The target is a CdiI immunity protein domain-containing protein from Methylosinus.

Target sequence: MTVPDAFNAIANSFHQDTFLFHNSLDSAIRGSISELTPEQMRIAKDYLDELLSGKYSREQLIDIWSKSPAGSGGFGMPSPADGFLNRIRAALEAKLEALESE

Starting antibody Fv, each chain numbered sequentially: VH: QVQLQQSDAELVKPGASVKISCKASGYMAELFDRHWVKQKPEQGLEWIGYILLWEDFIKYNEKFKGKATLTADKSSSTAYMQLNSLTSEDSAVYFCKMFFPAYWGQGTTLTVSS VL: DIVMTQSQKFMSTSLGNRVSVTCKASQNIGDKLAWFQQKPGQSPKTLIYSRTKRPSGVPDRFTGSGSGTDFTLTINNVQSEDLAEYFCQQNYFSGWTFGGGTKLEIK

Predicted starting complex, target first:
Amino acid sequence: MTVPDAFNAIANSFHQDTFLFHNSLDSAIRGSISELTPEQMRIAKDYLDELLSGKYSREQLIDIWSKSPAGSGGFGMPSPADGFLNRIRAALEAKLEALESE
Amino acid sequence: QVQLQQSDAELVKPGASVKISCKASGYMAELFDRHWVKQKPEQGLEWIGYILLWEDFIKYNEKFKGKATLTADKSSSTAYMQLNSLTSEDSAVYFCKMFFPAYWGQGTTLTVSS
Amino acid sequence: DIVMTQSQKFMSTSLGNRVSVTCKASQNIGDKLAWFQQKPGQSPKTLIYSRTKRPSGVPDRFTGSGSGTDFTLTINNVQSEDLAEYFCQQNYFSGWTFGGGTKLEIK
């Protein structure tokens, strides 16, 4: 599956300075998805659903993140459970649900 | 703000082992990785390996397998590196480094002296 | 292993000059290159990540450039506090490697 631009836009928010502007991981994650359209959020969520499907090893997920626009690869690499990518997916899902309820 | 604090300098004899600690403080510090880097005077920097504290994942540079053993205590946000069977070639400054954000510990000087 | 080569071990310059520190990777690493500054007796400090990006607090006189295998750190308007050793590092995949370093002297 080709890496979507929406995923790369999210990854680009995570760099050496991220925690100068955010006082929590949740704040940084909310910021990373804040400029996405609902369609972009769905595309990113679908991609994360595939990455977190259990088909990929931790090393493969680390490699994917390390090759993304995120600054300096290897950041607290995600796992299928309670990992960094799973937190991003949860935030996308929550925001899409909130938008549908309005 | 994350800070990395390493244990004090060590002076040891050949054949011994040492265990160097790296404690992270600050928001979300237990979620971040710990990389270890060796620096010898005039010989540059060598990557030893890393450990992901929130996952049971460790990766070593092949050169350092058997020399270094990485462990962690998640509850104290502390990573450890044990160096075994010390020789004068192990005399160096050892840094722990968080990848993201890219903070460096202050370094731990190890001197192996007969 | 991806070998990172800094062909110049030492460089000398004067205040206000422009200097370029080069780094070559043994294979294409995309933009997964960082530059570190290490002043005498100190820990390294990140100057550039992702080939061209500066962390907050790094002066804009430090710029990164290049592509693929050939990378350059440029220091414009060299200041006395720039007396340091400069290392490149690849993070293309787990298994980081560093350049051998370039020591900058300021006359």
């Amino acid at each position: 599956m080709t890496v979507p631009d929406a995923f790369n836009a999210i990854a680009n928010s995570f760099h050496q300075d991220t925690f100068l502007f955010h006082n929590s991981l949740d704040s940084a994650i909310r910021g990373s998805i804040s400029e996405l359209t609902p369609e972009q959020m769905r595309i990113a969520k679908d991609y994360l659903d595939e990455l977190l499907s259990g088909k990929y090893s931790r090393e493969q997920l680390i490699d994917i993140w390390s090759k993304s626009p995120a600054g300096s690869g290897g950041f607290g690499m995600p796992s299928p459970a309670d990992g960094f990518l799973n937190r991003i997916r949860a935030a996308l899902e929550a925001k899409l649900e909130a938008l549908e309820s309005e | 703000q994350v800070q990395l604090q390493q244990s004090d300098a060590e002076l040891v004899k050949p054949g011994a082992s040492v265990k160097i600690s790296c404690k992270a403080s600050g928001y979300m510090a237990e979620l971040f990785d710990r990389h270890w880097v060796k620096q010898k005077p005039e010989q540059g920097l060598e990557w030893i390996g890393y450990i992901l504290l929130w996952e049971d994942f460790i990766k070593y540079n092949e050169k350092f397998k058997g020399k270094a053993t990485l462990t962690a205590d998640k509850s104290s946000s502390t990573a450890y590196m044990q160096l075994n069977s010390l020789t004068s070639e192990d005399s160096a400054v050892y840094f722990c480094k968080m990848f993201f954000p890219a903070y460096w510990g202050q370094g731990t000087t190890l001197t192996v002296s007969s | 292993d991806i070998v990172m080569t800094q062909s110049q071990k030492f460089m000398s310059t004067s205040l206000g000059n422009r200097v370029s520190v080069t780094c070559k990777a043994s294979q294409n690493i995309g933009d997964k290159l960082a530059w570190f500054q290490q002043k005498p007796g100190q820990s390294p400090k990140t100057l550039i990540y992702s080939r061209t990006k500066r962390p907050s607090g790094v002066p804009d006189r430090f710029t990164g450039s290049g592509s693929g295998t050939d990378f350059t750190l440029t220091i414009n308007n060299v200041q006395s506090e720039d007396l340091a050793e400069y290392f490149c590092q690849q993070n293309y995949f787990s298994g980081w490697t560093f350049g051998g370093g370039t020591k900058l002297e300021i006359k």

All structures and binding effects here are predicted, not measured in a laboratory.

Predicted binding after VH Leu31Ile and Pro101Thr with VL Lys32Arg and Lys53Asp is far worse than that of the parent, the starting design. Only VL Lys32 had substantial contacts, lying against target Lys67 and hydrogen bonding to the Ser66 and Ser68 backbone. The mutant cannot be placed reliably, so the cause is unclear.

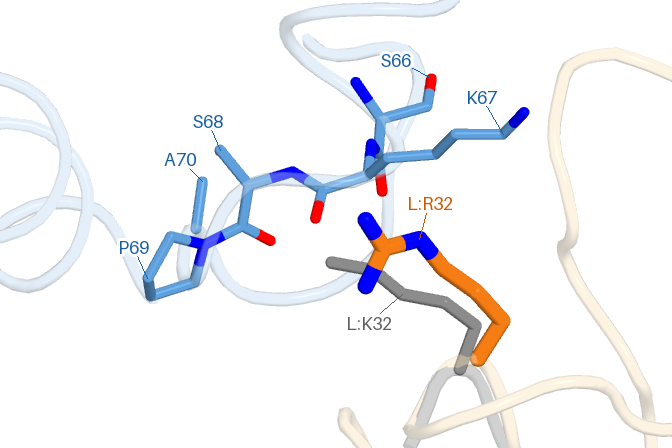
VL Lys32Arg overlaid on the parent's pose near target Ser66 to Ala70, with the old side chain gray, the new one orange and target residues blue. Here and below, any dashes link polar atoms that lie close in one sampled model; only those that persist from model to model count as bonds in the text.

The next mutant carries VH Trp54Lys and Pro101Val: predicted binding worsens. Its pose is uncertain, but trading the CDR-H2 indole for a flexible, charged chain may forfeit the nonpolar contact with target Pro78.

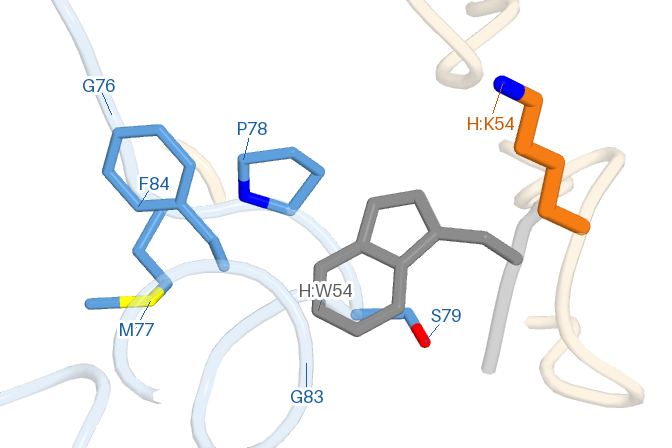
VH Trp54Lys near target Met77, Pro78 and Ser79.

Modelled binding after VH Leu31Lys, Phe32Lys and Phe99Gly with VL Phe93Ser deteriorates sharply. No dependable pose emerges. VH Lys31 could repel target Arg87, while VH Lys32 puts charge where a ring met target Phe19 and Phe75.

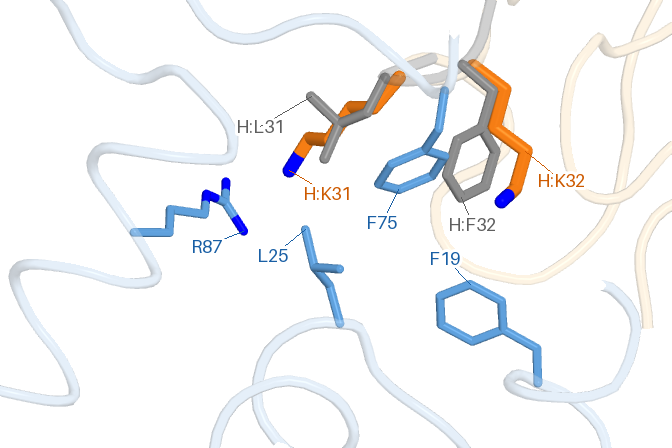
VH Leu31Lys and Phe32Lys overlaid on the parent's pose near target Phe19, Leu25, Phe75 and Arg87.

With VH Leu31Asp and Phe99Gly, the predicted hold on the target tightens greatly. Where leucine only grazed the surface, VH Asp31 contacts target Leu25 and forms a salt bridge with Arg87. In CDR-H3, Gly99 gives up the ring's contacts with target Ser72 to Phe75 for a backbone hydrogen bond with Phe75, perhaps because the loops can approach more closely. This mutant becomes the parent.

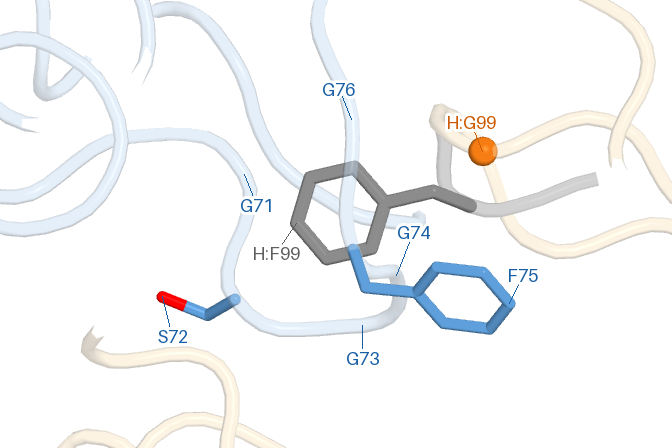
VH Phe99Gly beside target Gly71 to Gly76.

For VH Pro101Tyr with VL Lys32His and Tyr92Phe, the prediction is a setback. VL His32 extends its contacts to target Gly71 and Ser72, and VL Phe92 keeps Lys67. However, the pose shifts, VH Tyr101 loses proline's contact with target Gln16, and the salt bridge to Arg87 breaks.

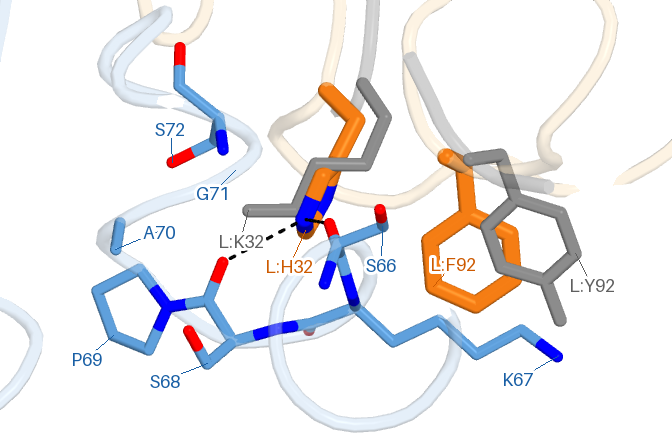
VL Lys32His and Tyr92Phe beside target Ser66 to Ser72.

Expected binding after VH Glu55Asp and Phe100Thr with VL Tyr92Phe is worse than the parent's. VH Asp55 keeps the salt bridge to target Arg58 but loses Pro80. VH Thr100 touches target His15 and Met77, yet surrenders the ring's contacts with Phe14, Phe19 and Pro78, a plausible cost.

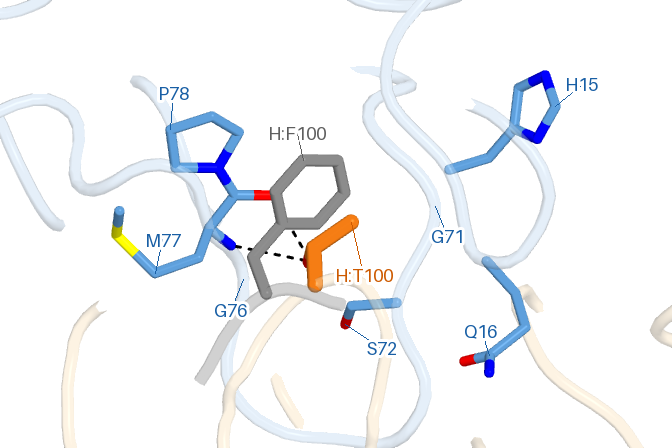
VH Phe100Thr near target His15, Met77 and Pro78.

Another mutant combines VH Glu55Asp, Phe100Thr and Pro101Tyr with VL Lys32His: predicted binding improves. In a shifted pose, VH Thr100 rests against target Phe75, and VH Tyr101 pairs its backbone with Gly74. VH Asp55 keeps Arg58 and Pro80 and adds a hydrogen bond to the target's Ala81 backbone. VL His32 again reaches target Gly71 and Ser72, while VH Asp31 trades Arg87 for a backbone bond to Ser79. Each change appeared earlier in a losing mutant, so they may depend on one another. All carry forward into the new parent.

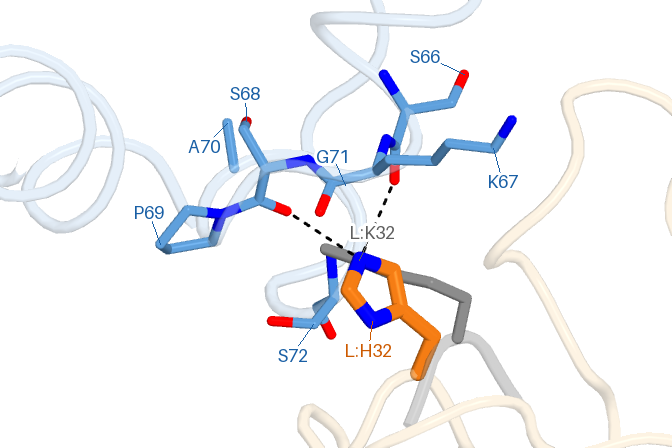
VL Lys32His beside target Ser66 to Ser72.

Computed binding after VH Leu53Tyr, Asp55Asn, Thr100Arg and Tyr101Phe declines steeply. VH Tyr53 gains contact with target Ser79 and Pro80, and VH Arg100 takes over the Gly74 bond as VH Phe101 moves to Phe19. Neutral VH Asn55, however, makes no lasting contact, suggesting that the acid anchored CDR-H2 at target Arg58.

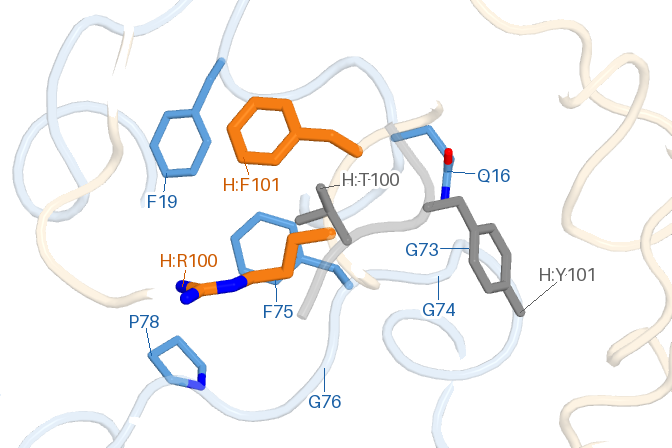
VH Tyr101Phe and Thr100Arg near target Phe19 and Gly73 to Gly76.

With VH Asp55Asn and Tyr101Val plus VL His32Tyr and Gly95Pro, the predicted hold loosens greatly. The pose is unreliable, but the charge pairing with target Arg58 is again removed, and tyrosine may not reproduce the backbone bonds made by VL His32.

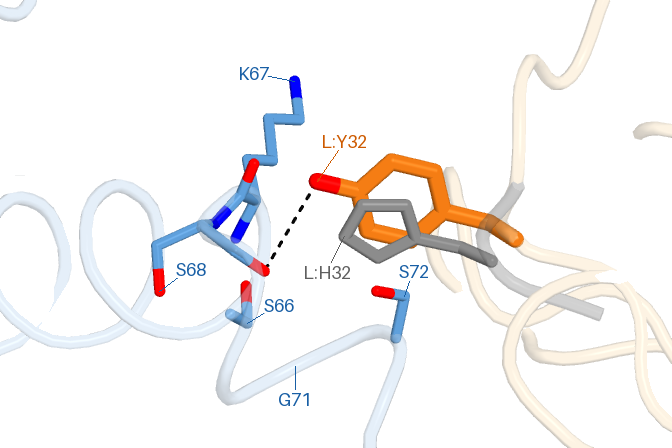
VL His32Tyr near target Ser66, Lys67, Ser68 and Ser72.

For VH Tyr27Trp with VL Asn91Ser and Gly95Pro, the prediction is an improvement. VH Trp27 still lies against target Phe19 and Asn23, though without tyrosine's hydrogen bonds. VL Ser91 loses the bond to target Gly71, and VL position 95 stays out of contact. The gain may be indirect, since CDR-H1 settles in further: VH Glu30, Phe32 and Asp33 newly touch target Leu25, Met77 and Gly76, respectively. This mutant becomes the parent.

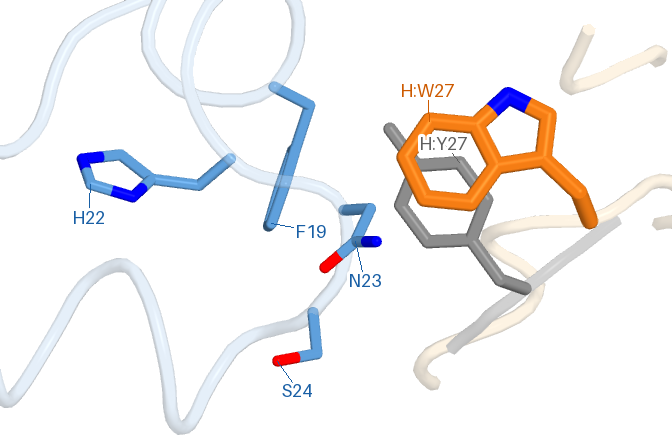
VH Tyr27Trp beside target Phe19, His22, Asn23 and Ser24.

Predicted binding after VH Trp27Tyr and Met28Asp with VL His32Tyr is far below the parent's. VH Tyr27 keeps its neighbours, but VH Asp28 loses methionine's contacts with target Phe19 and Leu25, greasy partners ill suited to a carboxylate. VL Tyr32 bonds to the target's Lys67 backbone in place of Ser66, Ser68 and Ser72, and nearby VL Ser50 loses bonds too.

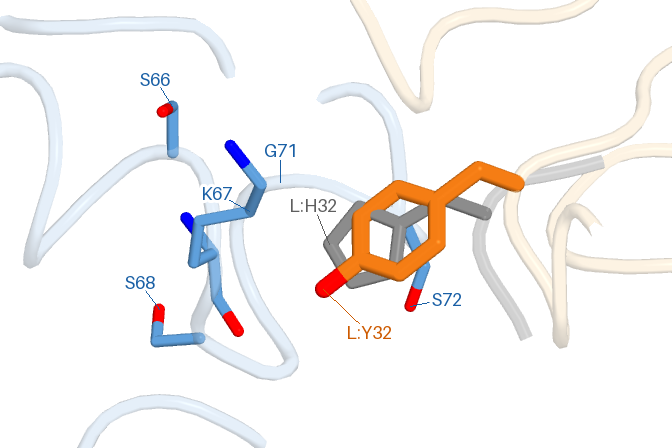
VL His32Tyr beside target Ser66, Lys67, Ser68, Gly71 and Ser72.

The following mutant has VH Trp27Thr, Glu30Tyr, Asp31Gln and Asp55Gln: expected binding worsens markedly. With no trustworthy pose, one can only infer that losing the ring against target Phe19 or the charge facing Arg58 contributes.

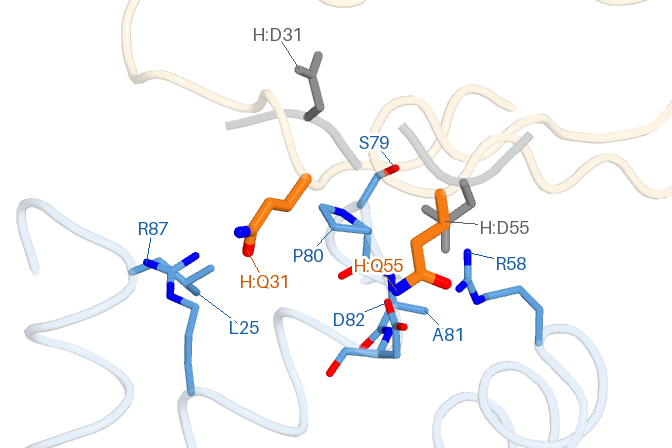
VH Asp55Gln and Asp31Gln overlaid on the parent's pose near target Arg58, Ser79 and Arg87.

Modelled binding after VH Trp27Tyr, Asp33Tyr and Tyr103Ala with VL Ser91Glu deteriorates badly. VH Tyr27 gains hydrogen bonds to target Asn23 and Ser24, while VH 103 and VL 91 had little contact to lose. VH Tyr33 still touches target Gly76 and Met77 but lacks aspartate's bonds to the Met77 backbone. Its bulk may unseat that loop, as VH Phe32 and Leu52 also lose Met77.

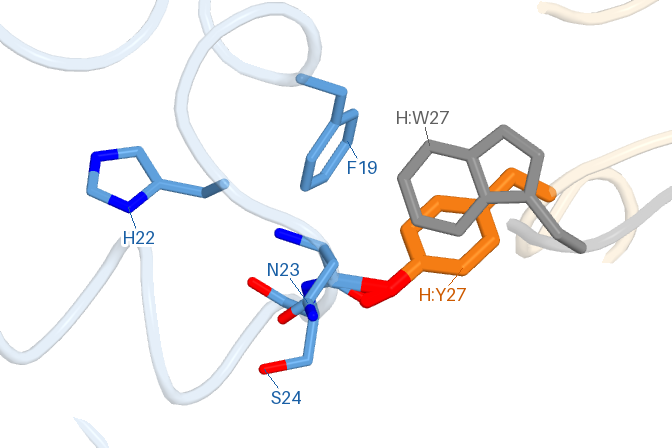
VH Trp27Tyr beside target Phe19, Asn23 and Ser24.

With VL Tyr92Phe and Trp96Arg, the predicted hold is essentially unchanged, and the parent stays. VL Phe92 still lies against target Lys67, so the hydroxyl appears dispensable. VL Trp96 only brushed target Ser66, and arginine makes no stable contact.

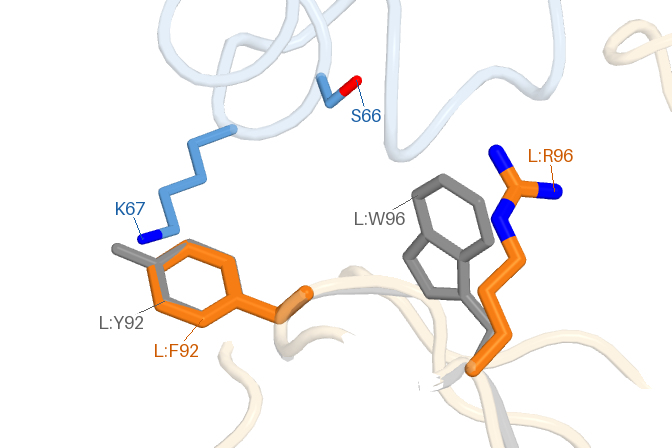
VL Tyr92Phe and Trp96Arg near target Ser66 and Lys67.

For VH Phe32Ala and Tyr50Phe with VL Ser50Gly and Tyr92Phe, the prediction is a large setback. The two new phenylalanines preserve their contacts. VH Ala32, however, vacates the site formed by target Phe19 and Phe75 to Pro78, and neighbouring VH Asp33 loses its Met77 bonds. VL Gly50 keeps a backbone bond with target Ser72 but lacks the hydroxyl that bound Ser72 and Gly73. Either truncation could be costly.

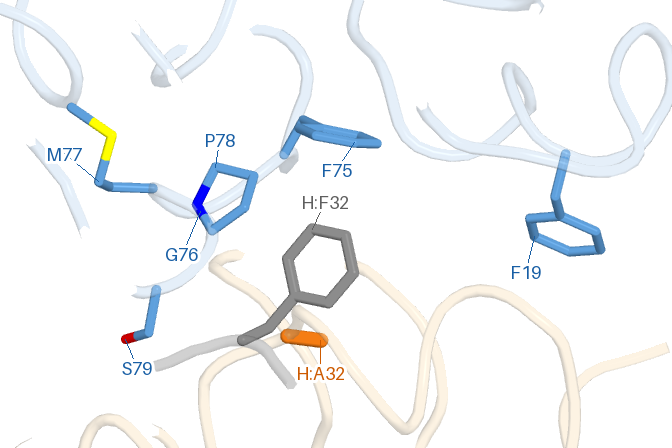
VH Phe32Ala near target Phe19 and Phe75 to Pro78.

Computed binding after VH Asp31Lys, Asp33Leu, Trp54Ser and Phe57Tyr is far worse than the parent's. The pose is too uncertain to assign blame, but VH Leu33 has no side-chain acceptor for the target's Met77 backbone, and VH Ser54 offers little surface to cover Ser79 and Pro80.

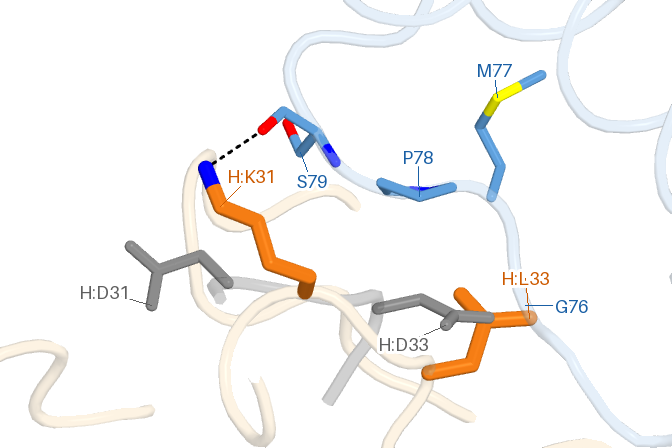
VH Asp31Lys and Asp33Leu near target Gly76 to Ser79.

The best design overall carries VH Tyr27Trp, Leu31Asp, Glu55Asp, Phe99Gly, Phe100Thr and Pro101Tyr with VL Lys32His, Asn91Ser and Gly95Pro. It is predicted to bind far better than the start, with a confidently modelled interface.

Final sequence: VH: QVQLQQSDAELVKPGASVKISCKASGWMAEDFDRHWVKQKPEQGLEWIGYILLWDDFIKYNEKFKGKATLTADKSSSTAYMQLNSLTSEDSAVYFCKMGTYAYWGQGTTLTVSS VL: DIVMTQSQKFMSTSLGNRVSVTCKASQNIGDHLAWFQQKPGQSPKTLIYSRTKRPSGVPDRFTGSGSGTDFTLTINNVQSEDLAEYFCQQSYFSPWTFGGGTKLEIK

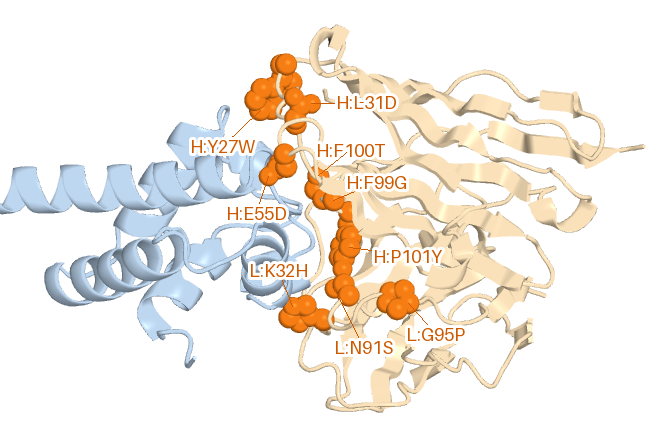
The final complex, with the target pale blue, the binder pale orange and side chains that differ from the start as orange spheres.

The predictions favor a binder that follows the exposed backbone of target Ser66 to Ala81, although no change was tested alone. Compact polar side chains suit this stretch: histidine at VL 32, serine at VL 50 and aspartate at VH 33. In CDR-H3, Gly99, Thr100 and Tyr101 together accompany backbone pairing with target Gly74 and Phe75.

Nonpolar bulk is favored at VH 27, 28 and 32, around target Phe19, Leu25 and Phe75, and at VH 54, against Pro80. VH 55 appears to need an acid for target Arg58, while VL 92 seems to accept tyrosine or phenylalanine against Lys67. The changes to avoid are neutralizing VH 55, shrinking or charging the nonpolar positions, and placing lysine at VH 31 or bulky side chains at VH 33.